Nanobody design against YbeY from Buchnera aphidicola

The target was YbeY, an RNase involved in ribosomal RNA maturation, from Buchnera aphidicola. Its binding site spanned strands, helices and loops, with an aromatic patch flanked by charged side chains.

Target sequence: MKNLNLNLQIVCMNRNSIPKRKDFILWLKTIYKEKKFIEITIRIVDKPEIHNLNYLYRKKNKPTNILSFSYFNKNKKNKSCFLGDLIACTEIIEEEAKIQKKSINSHWAHIIIHGGLHLLGFNHLKYNERKKMENLETKCLLSLGFEKPYNINQ

Starting nanobody: QVQLQESGGGLVQAGGSLRLSCAASGRPVPFIESGWYRQAPGKERELVATIRLFGVTSYADSVRGRFTIARDNAKNTVYLQMNSLNPEDTAVYYCNAEAAGGSPNPNNDYWGQGTQVTVSS

Predicted complex (target, then binder):
């Protein structure tokens, strides 16, 4: 993949653990290897904003680590393929990394790869779909030099 | 039901300006993308401008620098400011909005009835 247009929006208060733009691009390229052109928005927010989005768009009255909004393709002939939006909550990702005893960078990479797979239409509603998605996540993370994300998920 | 209502069209001299509005009513369905399309007689409907959920905008080459799309979330309204109009901008302008369908459901697509813009030379 030669062209990834990343619209990166950092609007959270605490920015200490946020990956650099180049890291997001590196991680997303592991998912989209066979695509010519991709456009993606990553928005990094605090708990109140993602809580409100989760309620408005998913009807869940709680914050979450990431939301993904995929765009079903209305036009396949554009130079730039806008794939969707990823909205990540830095505070929750930090909390999860601490609880799960993962490095903050490893957990960020996992969350972004997970969200990126959702933009491609992967899901985890059924057991075999979940295992397929988890296998892809694991392959991507290992190729980047990170630890396995699901070592206790049995 | 969600309804989109355009307003602000009309007749204007070349070089003039118009501001189109598209107000959404009905059950509140937050949109992930809103935009304007136009259709001149005997031509295909074409994209004019879009604004996405987090403010990323896109414009057709023919209107870039002359038209500006904006959104007022409090009023649930999308605007198209059209400056430096020329007769080739004459068309019916349609508001479009897309709502997330919730995985795995596809997104829902909504259209207004259109508003006529006529630019006289």
């Amino acid at each position: 993949m030669k062209n990834l247009n990343l619209n990166l929006q950092i609007v959270c208060m605490n920015r200490n653990s946020i990956p650099k733009r180049k890291d997001f691009i590196l991680w997303l390229k592991t998912i989209y290897k066979e695509k010519k052109f991709i456009e993606i928005t990553i928005r990094i927010v605090d708990k109140p904003e993602i809580h409100n989005l989760n309620y408005l768009y998913r009807k869940k009255n709680k914050p979450t680590n990431i939301l993904s909004f995929s765009y079903f393709n209305k036009n396949k002939k554009n130079k730039s393929c806008f794939l969707g939006d990823l909205i990540a909550c830095t505070e929750i990702i930090e909390e999860e990394a601490k609880i799960q005893k993962k490095s903050i960078n490893s957990h960020w990479a996992h969350i972004i790869i997970h969200g990126g797979l959702h933009l491609l239409g992967f899901n985890h509603l059924k057991y075999n779909e979940r295992k397929k998605m988890e296998n892809l996540e694991t392959k991507c993370l290992l190729s980047l030099g990170f630890e396995k994300p699901y070592n206790i998920n049995q | 039901q969600v309804q989109l209502q355009e307003s602000g069209g009309g007749l204007v001299q070349a070089g003039g300006s118009l501001r189109l509005s598209c107000a959404a009513s009905g059950r509140p369905v937050p949109f992930i993308e809103s935009g304007w399309y136009r259709q001149a007689p005997g031509k295909e409907r074409e994209l004019v401008a879009t604004i996405r959920l987090f403010g990323v905008t896109s414009y057709a080459d023919s209107v870039r620098g002359r038209f500006t799309i904006a959104r007022d979330n409090a009023k649930n309204t999308v605007y198209l400011q059209m400056n430096s109009l020329n007769p080739e901008d004459t068309a019916v302008y349609y508001c479009n909005a897309e709502a997330a369908g919730g995985s795995p459901n596809p997104n829902n697509d909504y259209w207004g009835q259109g508003t006529q813009v006529t630019v006289s030379s």

All structures and binding outcomes here came from computed models of the interface, not from measurements. Residues are numbered sequentially along each chain, without an antibody numbering scheme.

Initially, the binder's CDR1 lay against target Tyr57, Phe69 and Tyr71. In CDR2, Arg52 formed a salt bridge with target Glu39, and Phe54 rested against target Arg43, Leu53, Asp85 and Ile87. CDR3 reached target Ser70, Phe72 and Lys74.

Step 1 made V29S in CDR1, and the design was predicted to bind more tightly. Neither residue touched the target steadily, and binder Arg52 lost its packing against target Phe82, so the contacts did not explain the gain. This became the current lead.

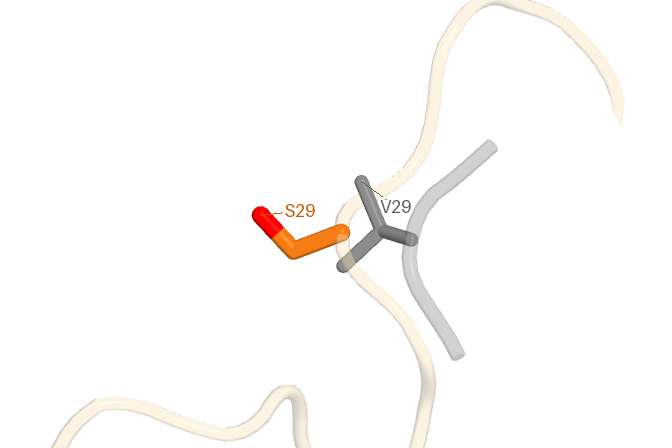
V29S, with the old side chain gray and the new one orange; target residues, blue in close-ups, are too distant to appear here. Dashes in these pictures mark polar contacts in a single prediction; the discussion ignores those that don't recur across predictions.

Step 2 combined V56Y in CDR2 with E98I, G102R and N107E in CDR3, and predicted binding tightened. Where valine had only grazed the target, Tyr56 lay against target Asn7 and hydrogen-bonded to Gln9. Binder Ile98 gave up glutamate's hydrogen bond to the target Phe72 backbone but packed against Tyr71 and Lys74. Binder Arg102 gained a backbone hydrogen bond to target Ser70, despite approaching the like charge of Arg58, while binder position 107 remained free.

The pose shifted, and binder Ile32 left target Tyr57 for Phe82, Gly84 and Asp85. Fuller packing may have helped, though no edit could be credited alone. All four were carried forward.

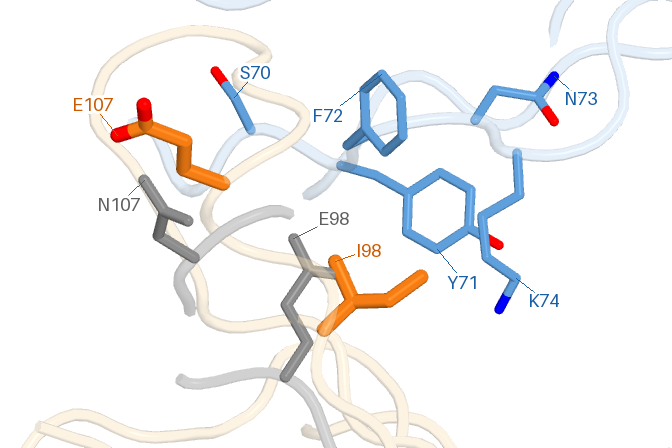
E98I and N107E, with target Ser70, Tyr71, Phe72 and Lys74.

Step 3 introduced S103Y in CDR3, and the variant was predicted to bind much more weakly than the current lead. Serine had sat against target Gly121, with a backbone hydrogen bond to Ser70. Tyrosine merely brushed target His118, Asn123 and Leu125, and in the shifted pose binder Ile32 lost its recently gained contacts. The ring was probably too bulky for this spot.

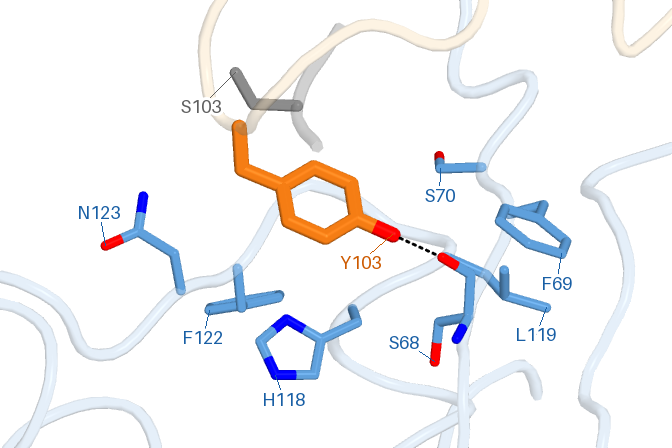
S103Y, with the old binder laid onto the new pose, near target Ser70, His118 and Asn123.

Step 4 paired S58K in CDR2 with N105G in CDR3 and weakened predicted binding. Binder position 58 stayed out of steady contact and position 105 still skimmed target Phe72, but binder Ile32 came away from target Phe82, Gly84 and Asp85. The pair was dropped.

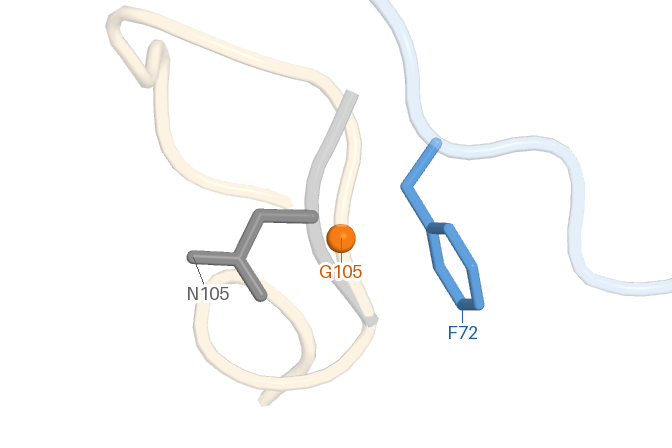
N105G beside target Phe72.

Step 5 made S58K alone, leaving predicted binding about the same and the current lead in place. Neither serine nor lysine engaged the target. This pointed to N105G as the likely liability in step 4, perhaps because glycine loosened the loop.

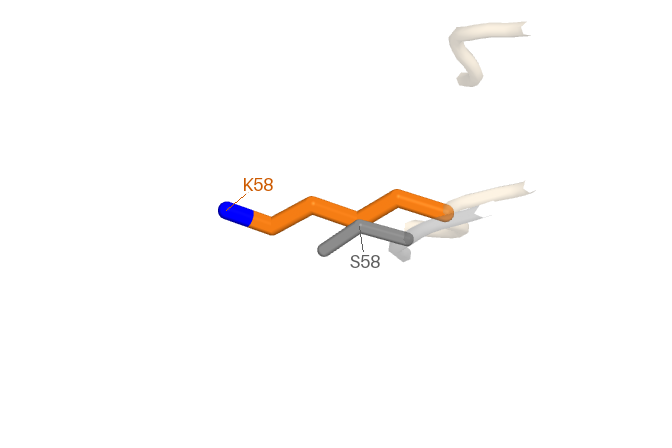
S58K, with no target residue near enough to draw.

Step 6, E33L in CDR1, was predicted to bind more weakly. Leucine preserved the packing against target Tyr71 but could not supply glutamate's hydrogen bond. Binder Ile32 also lost target Phe82, Gly84 and Asp85. New hydrogen bonds from binder Ser103 to the backbone of target His118 and Phe122 apparently did not compensate.

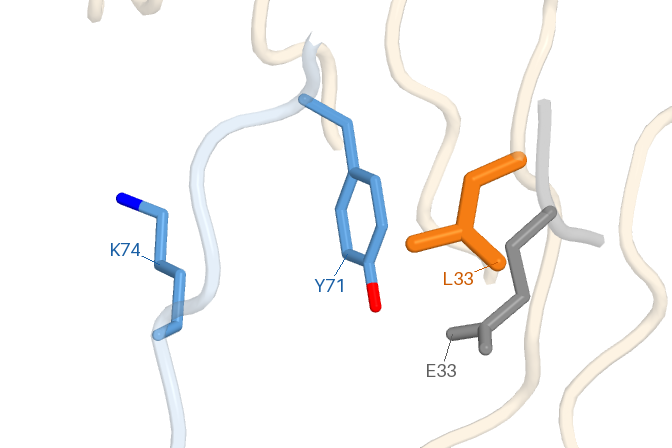
E33L with target Tyr71 and Lys74.

Step 7 brought together F54Y in CDR2 and A100S, S103T and N105Q in CDR3, and predicted binding was much weaker. In the current lead, binder Phe54 had packed against target Arg43, Asp85 and Ile87, and binder Ala100 against target Phe69. Adding hydroxyls there, or a branch at binder position 103, might have disturbed the fit, but the variant had no reliable pose from which to judge.

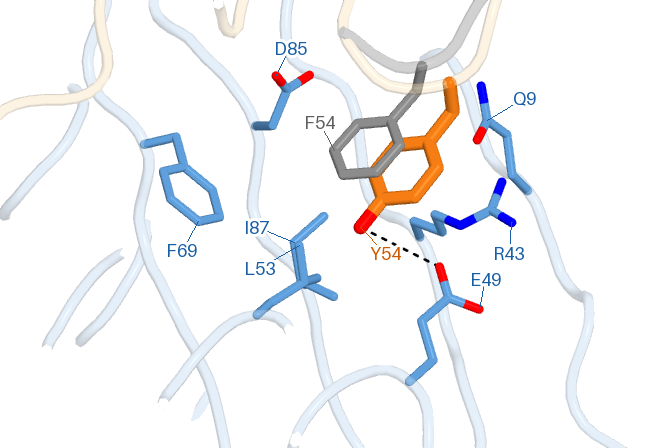
F54Y with target Gln9, Arg43, Asp85 and Ile87.

Step 8 joined R52N in CDR2 to S103Y, giving a design predicted to bind much more weakly. Its placement was uncertain. Asparagine lacks the charge and reach that let binder Arg52 pair with target Glu39 and lie against Phe82. However, S103Y had been damaging alone, so the cost of R52N remained unknown.

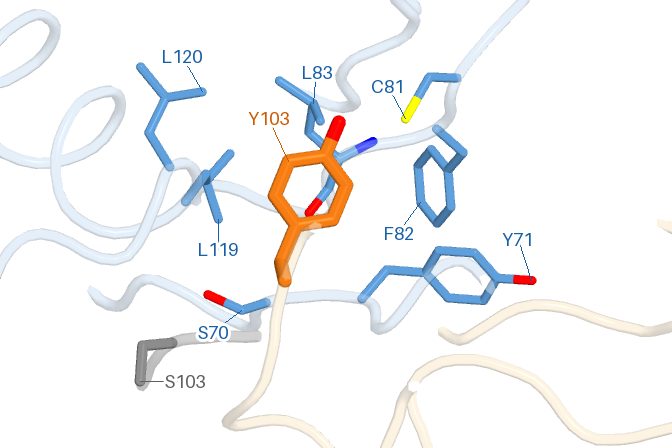
S103Y, with the variant laid onto the earlier pose, near target Ser70, Tyr71, Phe82 and Leu119.

Step 9 made S29V and E33M in CDR1 with A99S and P106V in CDR3, and predicted binding was essentially unchanged. Binder Met33 packed against target Tyr71 and Lys74 without glutamate's hydrogen bond. Binder Val106 lost proline's contact with target Phe72, and the other edited positions had no steady partners. As the pose moved, binder Ile32 exchanged target Phe82, Gly84 and Asp85 for Tyr57 and a backbone hydrogen bond to Tyr71. Gains and losses may have balanced, and the edits were not kept.

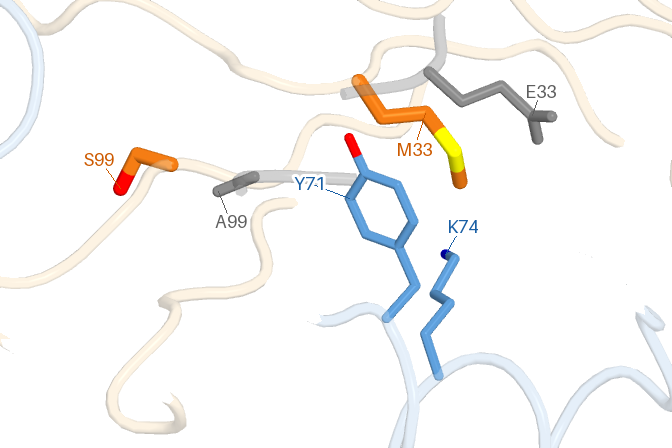
E33M and A99S with target Tyr71 and Lys74.

With S29G and I32T in CDR1, step 10 was predicted to bind much more weakly. Binder Ile32 had spanned target Phe69, Tyr71, Phe82, Gly84 and Asp85, whereas the smaller, more polar threonine retained only Phe69. Binder Gly29 just grazed target Tyr57, and binder Arg102 lost its bond to target Ser70. Lost hydrophobic packing was a plausible cause, although I32T was not tested alone.

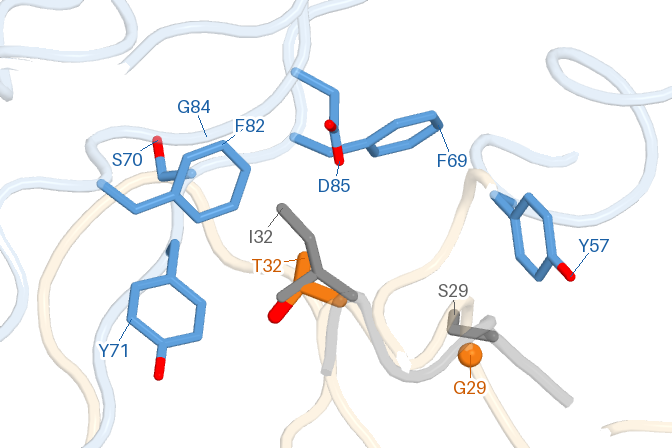
I32T and S29G with target Tyr57, Phe69, Tyr71 and Phe82.

Step 11 spread I32R, L53M, N96D and P104W across the CDRs, and predicted binding fell sharply. Binder Arg32 hydrogen-bonded to the backbone of target Phe69 and Ser70 but lost most of isoleucine's packing. Binder position 53 moved from target Phe69 to Tyr57, and position 104 left target Ser70, Leu119 and Gly121 for Phe72 and Lys74. Binder Asp96 turned a hydrogen bond with target Lys74 into a salt bridge. The new polar contacts seemingly could not repay the packing lost in this altered pose.

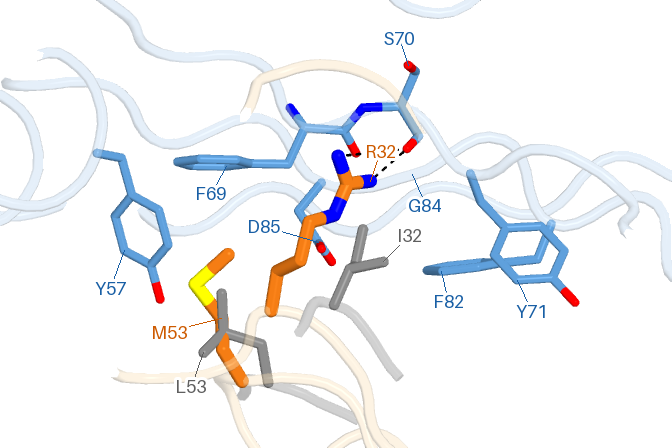
I32R and L53M with target Tyr57, Phe69, Ser70 and Tyr71.

Step 12 combined P30G in CDR1 with S58K, and the design was predicted to bind more tightly. Glycine only skimmed target Tyr57, where proline had packed, and binder Leu53 now lay against that ring. Binder Ser103 lost its backbone bond to target Ser70. Since S58K alone had been neutral, P30G probably drove the gain, perhaps by letting the neighboring loops settle differently. Both edits entered the current lead.

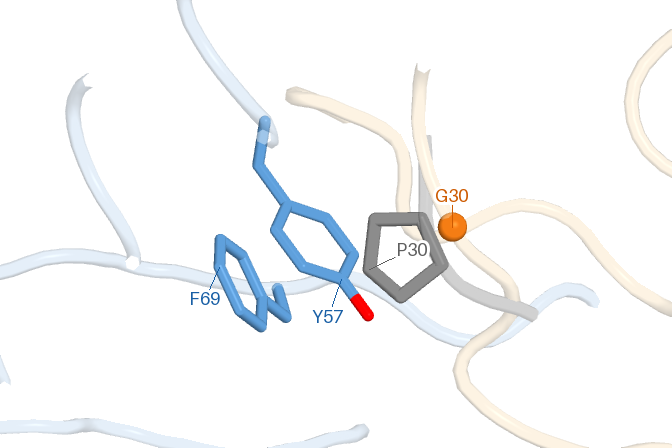
P30G with target Tyr57 and Phe69.

Step 13 made F31I, Y56T, R102P and N105G, which weakened predicted binding. Binder Ile31 gained a backbone hydrogen bond to target Tyr57, and binder Thr56 traded packing at target Asn7 for a hydrogen bond to Thr41. Binder Pro102 removed a positive charge near target Arg58 and Lys60 and packed more broadly, but lost the backbone bond to Ser70. The pose shifted, taking binder Ile32 off target Tyr71, Phe82 and Gly84. With the suspect N105G also present, no single cause could be assigned.

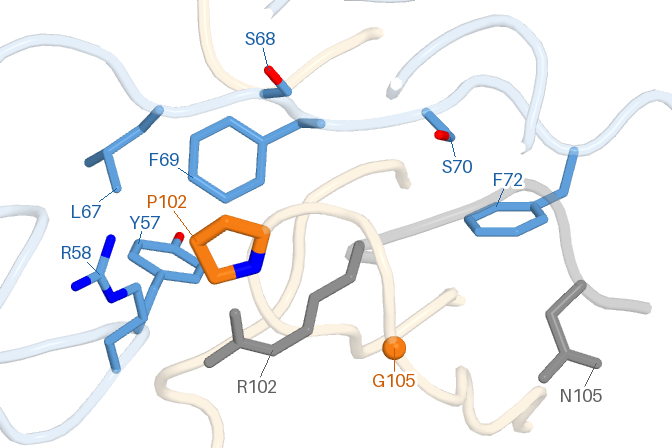
R102P and N105G with target Tyr57, Arg58, Phe69, Ser70 and Phe72.

Step 14 applied R52N and S103Y to the current lead, and the result was predicted to bind much more weakly. As in step 8, no dependable pose emerged. Removing the charge facing target Glu39 while adding bulk beside Gly121 appeared no better tolerated in this background.

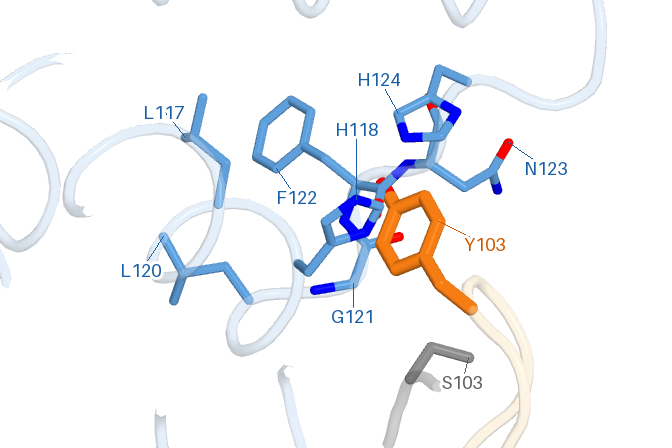
S103Y, with the variant laid onto the earlier pose, near target His118, Leu120, Gly121 and Phe122.

Step 15 paired F31Y in CDR1 with D109N in CDR3, and predicted binding weakened. Binder Tyr31 formed a backbone hydrogen bond to target Tyr57, which phenylalanine had only brushed. Binder Asn109 exchanged packing against target Phe72 for a hydrogen bond to Asn75. The shifted pose added polar framework contacts but pulled binder Ile32 from target Phe82, Gly84 and Asp85, which may have outweighed them.

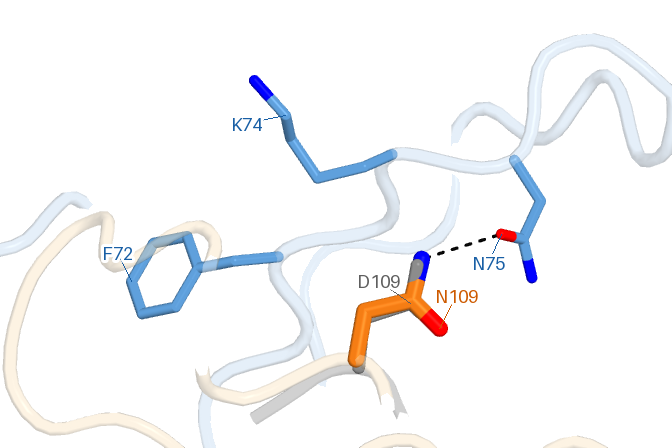
D109N with target Phe72, Lys74 and Asn75.

The best design came from step 12 and carried V29S, P30G, V56Y, S58K, E98I, G102R and N107E. It was predicted to bind much more tightly than the starting nanobody, with moderate confidence in its modelled interface.

Final nanobody: QVQLQESGGGLVQAGGSLRLSCAASGRPSGFIESGWYRQAPGKERELVATIRLFGYTKYADSVRGRFTIARDNAKNTVYLQMNSLNPEDTAVYYCNAIAAGRSPNPENDYWGQGTQVTVSS

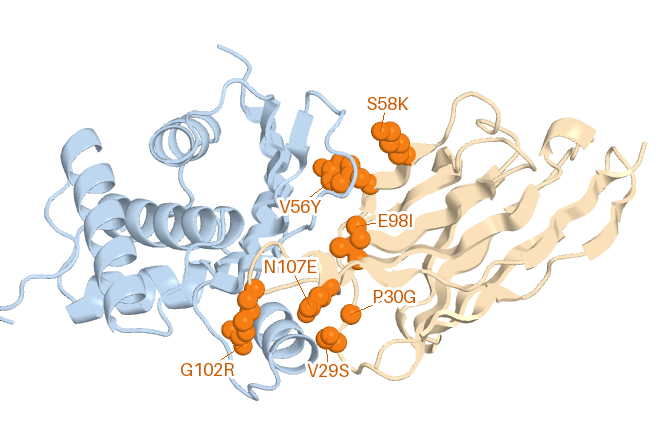
The final complex, with the target pale blue, the binder pale orange and side chains that differ from the start as orange spheres.

The predictions favored a hydrophobic side chain at binder position 32, where isoleucine covered target Phe69, Tyr71 and Phe82 and reached Gly84 and Asp85. Weaker variants repeatedly lost part of this packing, although step 9 lost it without penalty. Around it, binder Leu53, Ile98 and Ala100 supplied nonpolar contacts to the target's aromatic rings, and binder Glu33 hydrogen-bonded to target Tyr71. In CDR2, the favored design kept positive Arg52 opposite target Glu39 and aromatic residues at positions 54 and 56. Its CDR3 backbone bonded to target Ser70, with a small serine beside target Gly121.

On the binder, the predictions argued most clearly against tyrosine at 103 and leucine at 33, and less directly against polar residues at 32 and glycine at 105, even though glycine suited position 30. Extra hydrogen bonds or salt bridges did not improve predicted binding when they came at the expense of packing on the target's aromatic patch.